Our target is a bacterial protein containing a ChrR-like cupin domain. The site we will look at combines a helix, short stretches of strand and neighbouring loops, and offers both nonpolar and charged side chains.

Here is the target: MAMQNILPINPQLMDTMVRAEDAEWIPQPLDPQKAFIKVLYTGAESGRWAVHFRWLKGFVAPPHKHLSASHTFILKGKLQVRDGTLNTGDYIYEPNGMIHGATTALEDTEYLFICDGPVLFFDDTGFNAYLGWEELRRLQAGHAAAKKAAAKAAKPAPAKARAPAKAPARKSKAA

And here is our starting minibinder, 80 residues long: NLSPREVRDKLLEITDKFMEDLDNGKDVDDAIDDFVDAYKEFISPDADTEKARKQMRFLKENPQYAGVVRLPGLPKKKKR

Computed backbone of the complex, before any changes:
Amino acid sequence: MAMQNILPINPQLMDTMVRAEDAEWIPQPLDPQKAFIKVLYTGAESGRWAVHFRWLKGFVAPPHKHLSASHTFILKGKLQVRDGTLNTGDYIYEPNGMIHGATTALEDTEYLFICDGPVLFFDDTGFNAYLGWEELRRLQAGHAAAKKAAAKAAKPAPAKARAPAKAPARKSKAA
Amino acid sequence: NLSPREVRDKLLEITDKFMEDLDNGKDVDDAIDDFVDAYKEFISPDADTEKARKQMRFLKENPQYAGVVRLPGLPKKKKR
């Protein structure tokens, strides 16, 4: 039985599903060897984003300010935060305007992070980064482009034949 | 005064120009000079140019991150 006469005011009000096997771990620029992000949701309609963080033991996230509220659920591992540690199954809510001190992964740690707007990163010289739903989409696009470039470079070919394959190499053969 | 979003938008614009210049074969030091000039003109006249140059060399080697821009040392509070 179909529901009739119920239409959304905005046709973009649809659920979003991400299958874990289809989402990729993207190395983060701060430390591509220890910090990875799996993008779950980037909401143009709301400014919200949701990600699955993976931080290897010893990774330190720098101080930052939340411009919007966020939710964290620890899926596995242990984070050292200002007031102690967050372990597997723990939850923390961070309100709008909170300044977050450095956060250290004491073990290999994974957590769900849902944020209602952008996060600003600061260091001792001031504001230095803006992270929101648009940046996550750009990170996905850059990662996809880098993977495509790496796959092209790894393609098997005879060592010499590829280097001289440029079209201009034929122009002086007639002489 | 530019908002953080406006600063991010302008930084993306001049970073995109930098990456395009490199893709078109422009000398990396010339592209960095042009980036630093634009950054000082539109975002921060007092910027630490050495940090900006170091950041742009990182982006040359790691172009996948050009869409997630970072400011080189913008002061937290301004002197006025």
């Amino acid at each position: 039985m179909a529901m009739q006469n119920i239409l959304p005011i905005n046709p973009q009000l649809m659920d979003t599903m991400v299958r874990a096997e289809d989402a990729e771990w993207i190395p983060q620029p701060l430390d591509p060897q220890k910090a990875f992000i799996k993008v779950l949701y980037t909401g143009a309609e709301s400014g919200r984003w949701a990600v699955h963080f993976r931080w290897l033991k010893g990774f330190v996230a720098p101080p930052h300010k939340h411009l919007s509220a966020s939710h964290t659920f620890i899926l596995k591992g242990k984070l050292q935060v200002r007031d102690g540690t967050l372990n597997t199954g723990d939850y923390i809510y961070e309100p709008n305007g909170m300044i977050h001190g450095a956060t250290t992964a004491l073990e290999d740690t994974e957590y769900l992070f849902i944020c209602d707007g952008p996060v600003l990163f600061f260091d001792d010289t001031g504001f230095n980064a803006y992270l929101g739903w648009e940046e996550l989409r750009r990170l996905q696009a850059g990662h996809a482009a880098a993977k495509k470039a790496a796959a092209k470079a790894a393609k098997p070919a005879p060592a010499k034949a590829r280097a001289p394959a440029k079209a201009p190499a034929r122009k002086s053969k007639a002489a | 005064n530019l908002s953080p979003r406006e600063v991010r938008d302008k930084l993306l614009e001049i970073t995109d120009k930098f990456m395009e210049d490199l893709d078109n074969g422009k000398d990396v030091d010339d592209a960095i000079d042009d980036f630093v000039d634009a950054y000082k003109e539109f975002i921060s006249p007092d910027a630490d140019t050495e940090k900006a140059r170091k950041q742009m060399r990182f982006l040359k080697e790691n172009p996948q991150y050009a869409g997630v821009v970072r400011l080189p040392g913008l002061p937290k509070k301004k002197k006025r």

Every structure and every change in binding you will meet is a prediction, not a measurement. Each variant makes substitutions in the working design, the best binder so far.

At the start, binder Arg5 and Arg8, on the first helix, form salt bridges with target Glu134, and Arg8 also pairs with Glu135. A binder loop carrying Tyr65, Val68 and Leu71 supplies mostly nonpolar contacts.

## Variant 1

With the starting design as the baseline, Arg8 to Tyr, Tyr65 to Val, Val68 to Arg and Arg70 to His sharply lower predicted affinity. No reliable bound structure emerges, so we can only infer why. Position 8 gives up the charge that pairs with the target's glutamates, position 65 loses its ring, and position 68 brings a charge beside target Leu139.

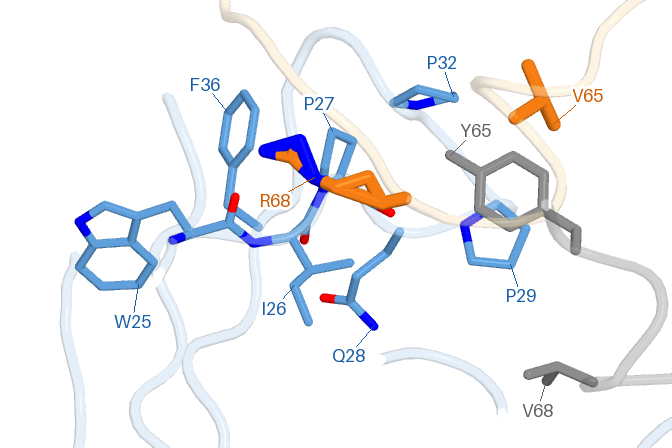
Tyr65 to Val and Val68 to Arg, laid onto the earlier pose near target Pro27, Pro29 and Pro32, with old side chains gray, new ones orange and target residues blue. The close-ups each come from a single predicted structure, whose polar contacts are dashed; a bond that most other predictions lack is treated as absent in the text.

## Variant 2

Provided Leu12 to Met, Tyr65 to Phe, Arg70 to Ser and Leu71 to His are present, the binder's hold is predicted to loosen. Phe65 still meets the target's Pro29 and Pro32, but without a hydroxyl it loses the hydrogen bond to the Pro27 backbone. His71 gives up leucine's contact with target Phe127 and its backbone bond to Asn128. Either loss could matter.

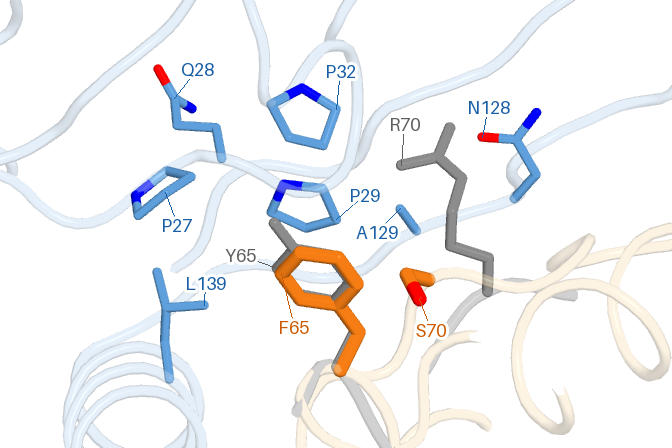
Tyr65 to Phe and Arg70 to Ser, with target Pro27, Pro29 and Asn128.

## Variant 3

For the variant with Val68 to Leu and Leu71 to Gln, computed affinity declines. The longer Leu68 reaches target Pro29, but binder Tyr65 loses touch with target Gln28 and Pro32. Gln71 trades nonpolar contact with target Phe127 for a hydrogen bond to its backbone, perhaps a poor exchange.

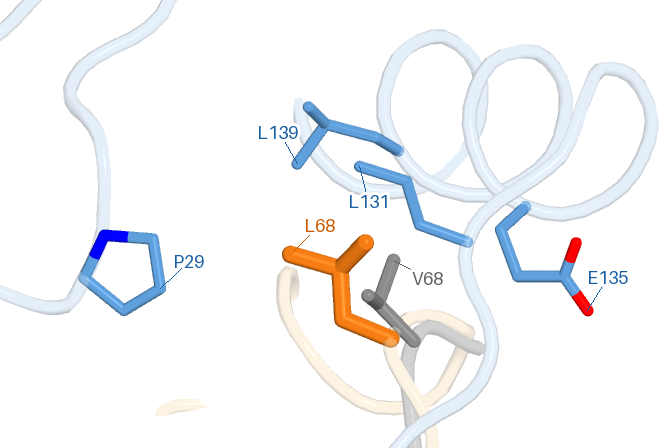
Val68 to Leu, with target Pro29, Glu135 and Leu139.

## Variant 4

Per the model, Gln64 to Ala, Tyr65 to Arg, Arg70 to Tyr and Pro75 to Gly probably lower affinity a great deal. The binder's placement becomes uncertain. Alanine may be too short to replace Gln64 against target Gly142 and Ala146, and arginine may suit the target's prolines less well than a flat ring.

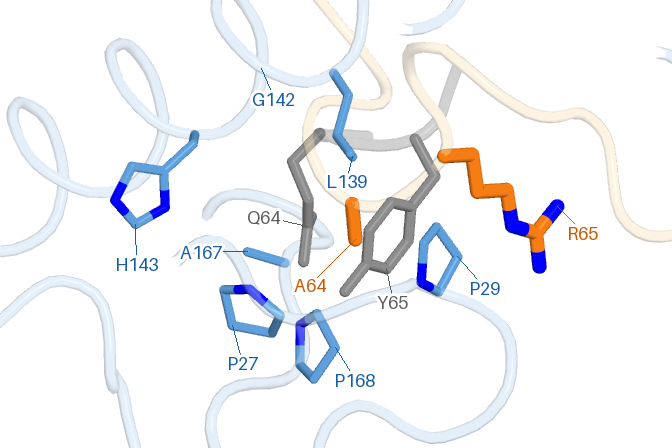
Tyr65 to Arg and Gln64 to Ala, with target Pro27, Pro29 and Gly142.

## Variant 5

After Gly67 to Val and Pro75 to Thr, the binder is predicted to bind much more loosely, with no dependable pose. Both original loop residues only graze the target, so contacts explain little. Glycine permits unusual backbone turns and proline restricts them, so the loop's shape may be at stake.

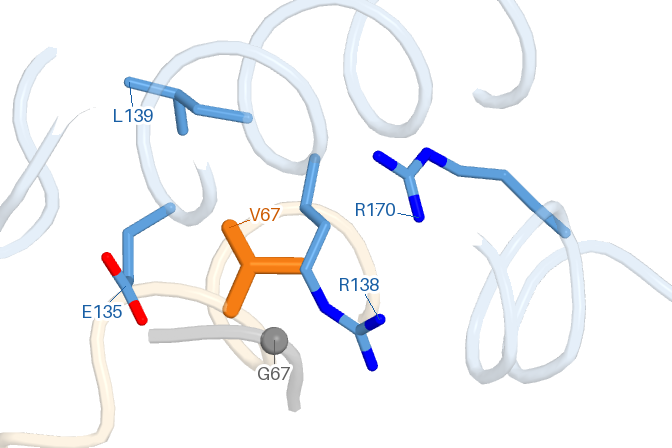
Gly67 to Val, with target Glu135, Arg138 and Leu139.

## Variant 6

Consider Arg5 to Glu, Ser44 to Asp, Gln64 to Glu and Tyr65 to Arg. Predicted affinity falls steeply, and the model cannot settle on a complex. Glu5 would put a negative charge where arginine paired with target Glu134, and the ring at 65 is gone again.

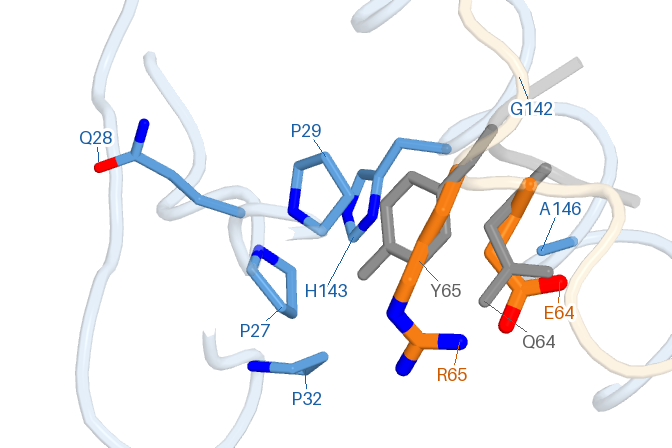
Tyr65 to Arg and Gln64 to Glu, laid onto the earlier pose near target Pro29, Gly142 and Ala146.

## Variant 7

Against the working design, Met56 to Gly and Arg70 to Ile raise predicted affinity. Arg70 only brushed target Asn128 and Ala129, whereas Ile70 rests against target Pro29, as binder Phe58 now does too. This nonpolar cover plausibly outweighs the lost contact between binder Leu12 and target Arg138, although Gly56, in the third helix, could contribute indirectly. We carry both substitutions forward.

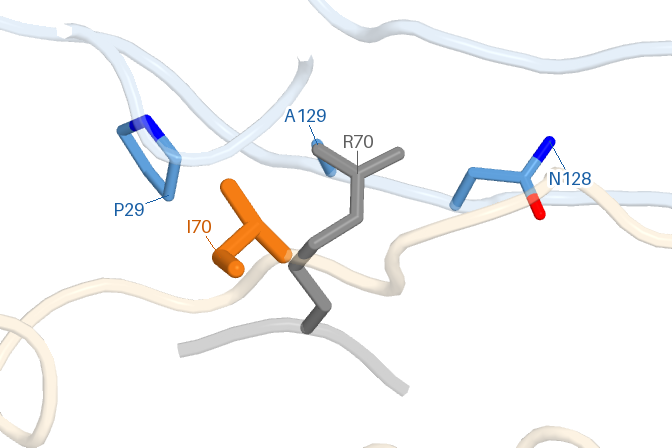
Arg70 to Ile, with target Pro29, Asn128 and Ala129.

## Variant 8

With Ser44 to Asp, Gly56 to Met, Val69 to Phe and Ile70 to Phe in place, the modelled hold loosens greatly. Phe69 finds target Phe127 and Phe70 adds Ala129, but binder Phe58 leaves target Pro29. New contacts evidently guarantee nothing, and we cannot single out a culprit.

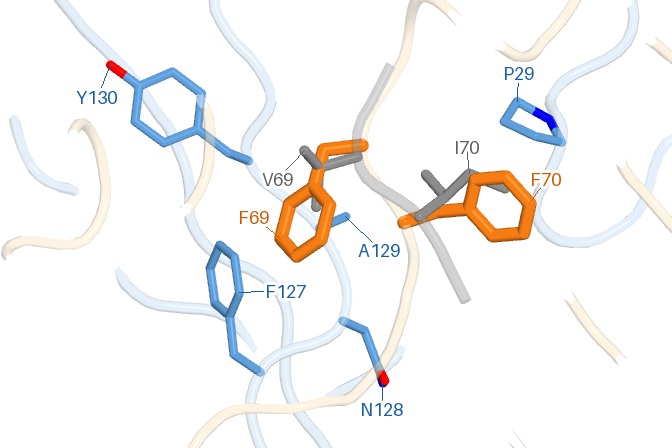
Ile70 to Phe and Val69 to Phe, with target Pro29, Phe127 and Ala129.

## Variant 9

For Arg8 to Tyr, Leu11 to Met, Gly67 to Ala and Lys77 to Gln, computed affinity declines sharply. There is no trustworthy structure to inspect. Tyrosine cannot form Arg8's salt bridges, and alanine may constrain the loop at 67.

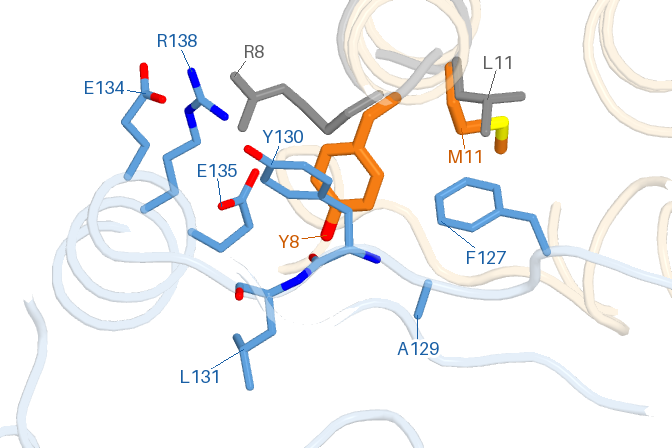
Arg8 to Tyr and Leu11 to Met, laid onto the earlier pose near target Tyr130, Glu134 and Glu135.

## Variant 10

The model suggests that Arg8 to Lys and Pro75 to Gly lower affinity considerably. Lysine keeps the salt bridges to target Glu134 and Glu135, so lost charge is not the explanation. Binder Phe58 slips off target Pro29, and glycine may slacken the loop, but the contacts hardly account for so large a drop.

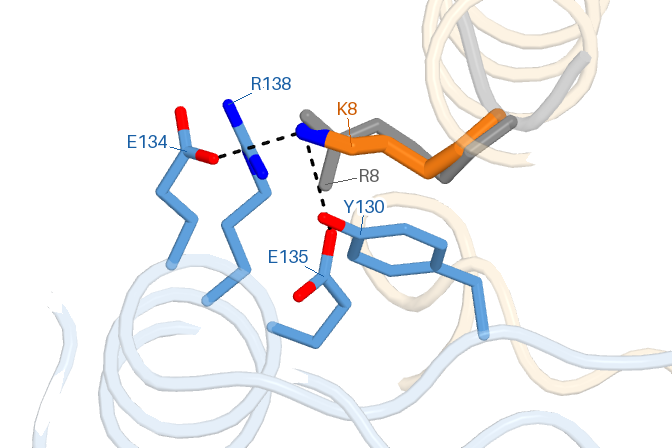
Arg8 to Lys, with target Tyr130, Glu134 and Glu135.

## Variant 11

After Asn1 to Gly, Gln55 to Lys, Val69 to Thr and Ile70 to Phe, the binder is expected to bind tighter. The pose shifts. Where isoleucine met only Pro29, Phe70 nestles among the target's Pro29, Leu30, Phe121, Leu131, Glu135 and Leu139, largely nonpolar surroundings that suit a ring. Thr69, similar in size to valine but bearing a hydroxyl, hydrogen-bonds to the target's Tyr130 backbone.

Binder Leu11 and Ile43 now reach target Asn128, and the binder's Gly67 backbone bonds to target Arg138. Gly1 and Lys55 make no lasting contact. Remember that Phe70 also appeared in variant 8, so its benefit seems to depend on its company. All four substitutions enter the working design.

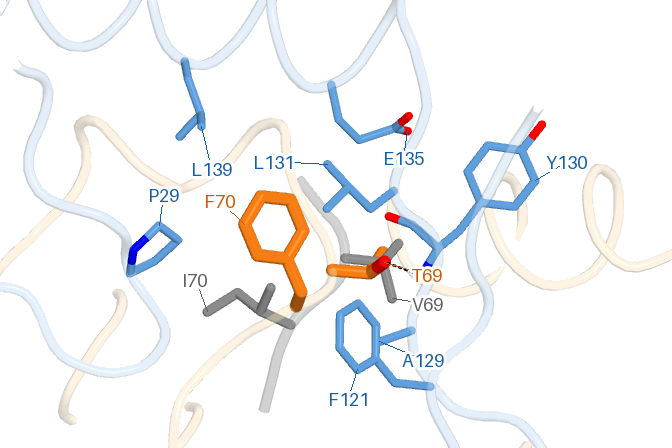
Ile70 to Phe and Val69 to Thr, with target Pro29, Phe121, Tyr130 and Leu131.

## Variant 12

Now take Leu11 to Lys and Phe70 to Leu. Relative to the working design, predicted affinity is greatly lowered. Leu70 keeps target Phe121 and Leu131 but loses Pro29, Leu30, Glu135 and Leu139, suggesting that it underfills the space. Lys11 bonds to the target's Asn128 backbone, but the pose shifts and binder Ile43 leaves that residue.

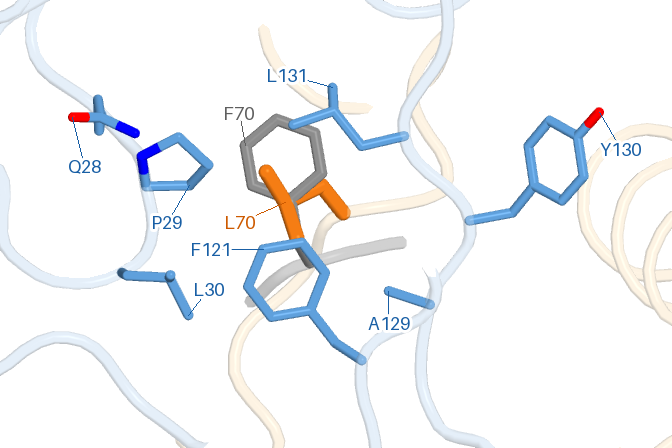
Phe70 to Leu, with target Pro29, Leu30, Phe121 and Leu131.

## Variant 13

From the same baseline, Tyr39 to Phe, Phe58 to His, Thr69 to Leu and Lys77 to Ile cut predicted affinity heavily. The binder finds no convincing placement. Leu69 lacks threonine's hydroxyl, and His58 offers the target's prolines a smaller, more polar ring; either might contribute.

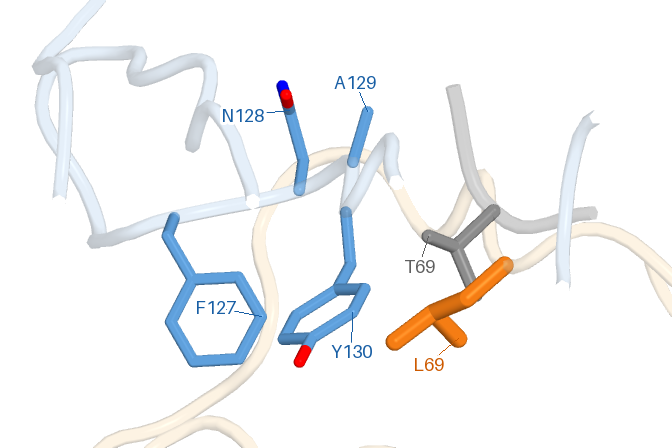
Thr69 to Leu, with target Asn128, Ala129 and Tyr130.

## Variant 14

Given Ile43 to Phe and Pro75 to Arg, the computed hold weakens markedly. Phe43, on the second helix, no longer meets target Asn128. Pro75 lay against target Asp123, while Arg75 merely skims Asp124 without forming a salt bridge. The binder shifts and loses its Gly67 bond to target Arg138.

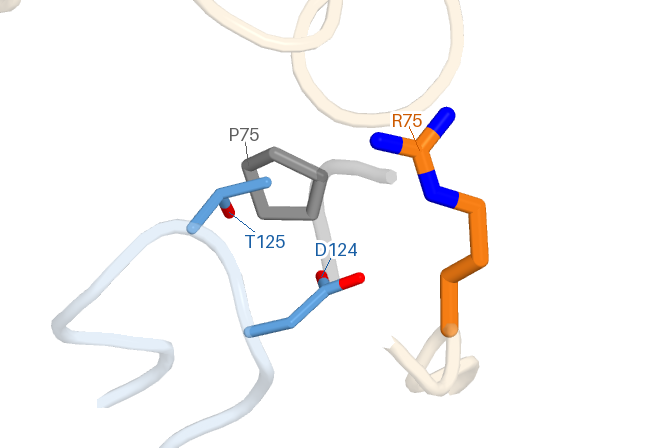
Pro75 to Arg, with the old binder laid onto the new pose near target Asp124 and Thr125.

## Variant 15

For the variant with Arg8 to Lys and Pro72 to Met, predicted affinity drops a long way. The salt bridges survive, but Met72 abandons proline's contact with target Pro29. In the shifted pose, binder Phe58 also leaves Pro29, and binder Leu11 and Ile43 leave target Asn128.

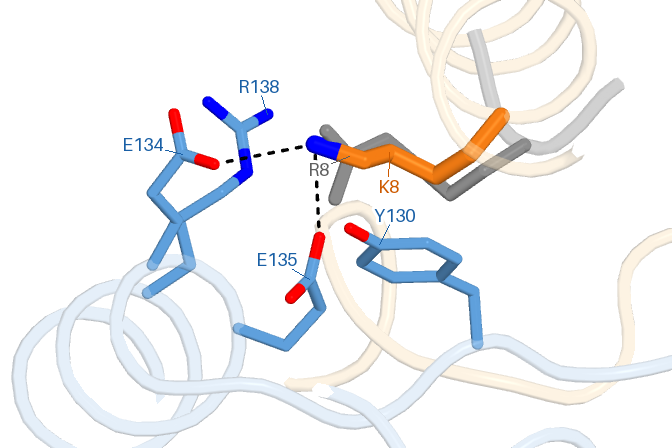
Arg8 to Lys, with target Glu134, Glu135 and Arg138.

## Variant 16

According to the model, Arg8 to Lys and Gln64 to Met probably reduce affinity substantially. Met64 adds target His143, but the binder moves, and its Pro4 loses target Leu67 and Tyr130. Lys8 has now accompanied a large predicted loss with different partners. Arginine's longer reach and broad charged tip may therefore matter, though lysine is never tested alone.

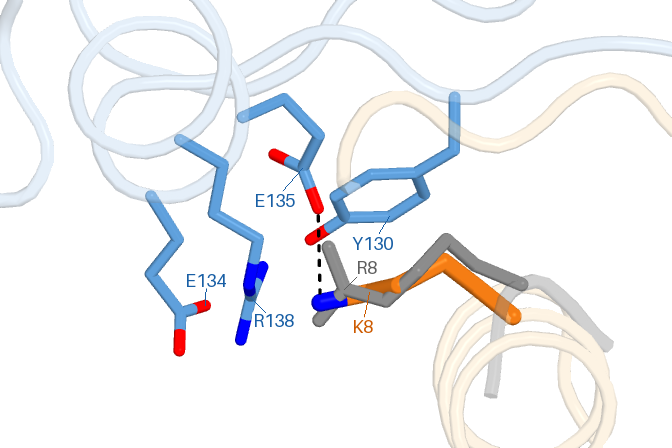
Arg8 to Lys, with target Tyr130, Glu134 and Glu135.

## Variant 17

After Arg8 to Gln, Tyr39 to Trp, Gln64 to Ile and Leu74 to Ile, the modelled binder likely binds far more loosely. Neutral Gln8 replaces the salt bridges with a hydrogen bond to target Glu135, although binder Arg5 now pairs with that glutamate. Ile64 loses target Ala146, Ile74 loses target Pro62, and the pose shifts.

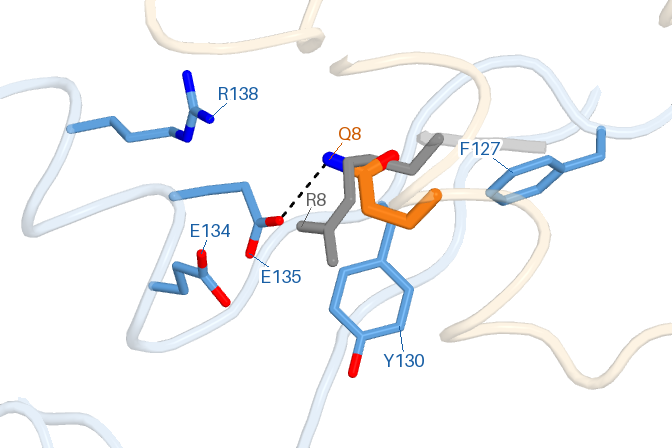
Arg8 to Gln, with target Tyr130, Glu134 and Glu135.

## What this target wants

Our best design is variant 11, with a confidently modelled interface and much stronger predicted binding than the start. It carries Asn1 to Gly, Gln55 to Lys, Met56 to Gly, Val69 to Thr and Arg70 to Phe.

Here is its sequence: GLSPREVRDKLLEITDKFMEDLDNGKDVDDAIDDFVDAYKEFISPDADTEKARKKGRFLKENPQYAGVTFLPGLPKKKKR

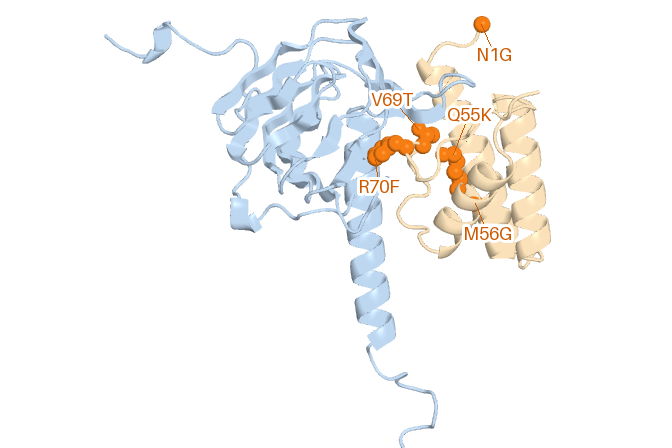
The final complex, with the target pale blue, the binder pale orange and side chains that differ from the start as orange spheres.

Since the substitutions always came in groups, each positional preference is an inference. The predictions favor arginines at binder positions 5 and 8, facing the target's helical glutamates. They favor Phe70 in the nonpolar space between target Pro29, Phe121 and Leu131, beside a small hydrogen-bonding Thr69. Around the target's proline-rich loop, they favor the rings of binder Phe58 and Tyr65, along with Pro72.

They also favor keeping the binder's Gln64, Gly67, Val68, Leu74 and Pro75 in the loop, and Leu11 and Ile43 against target Asn128. They weigh against replacing Arg8, even with lysine, against bulk at 69, and against disturbing the loop's glycine and prolines. Above all, they discourage gaining a local contact at the cost of the fit elsewhere.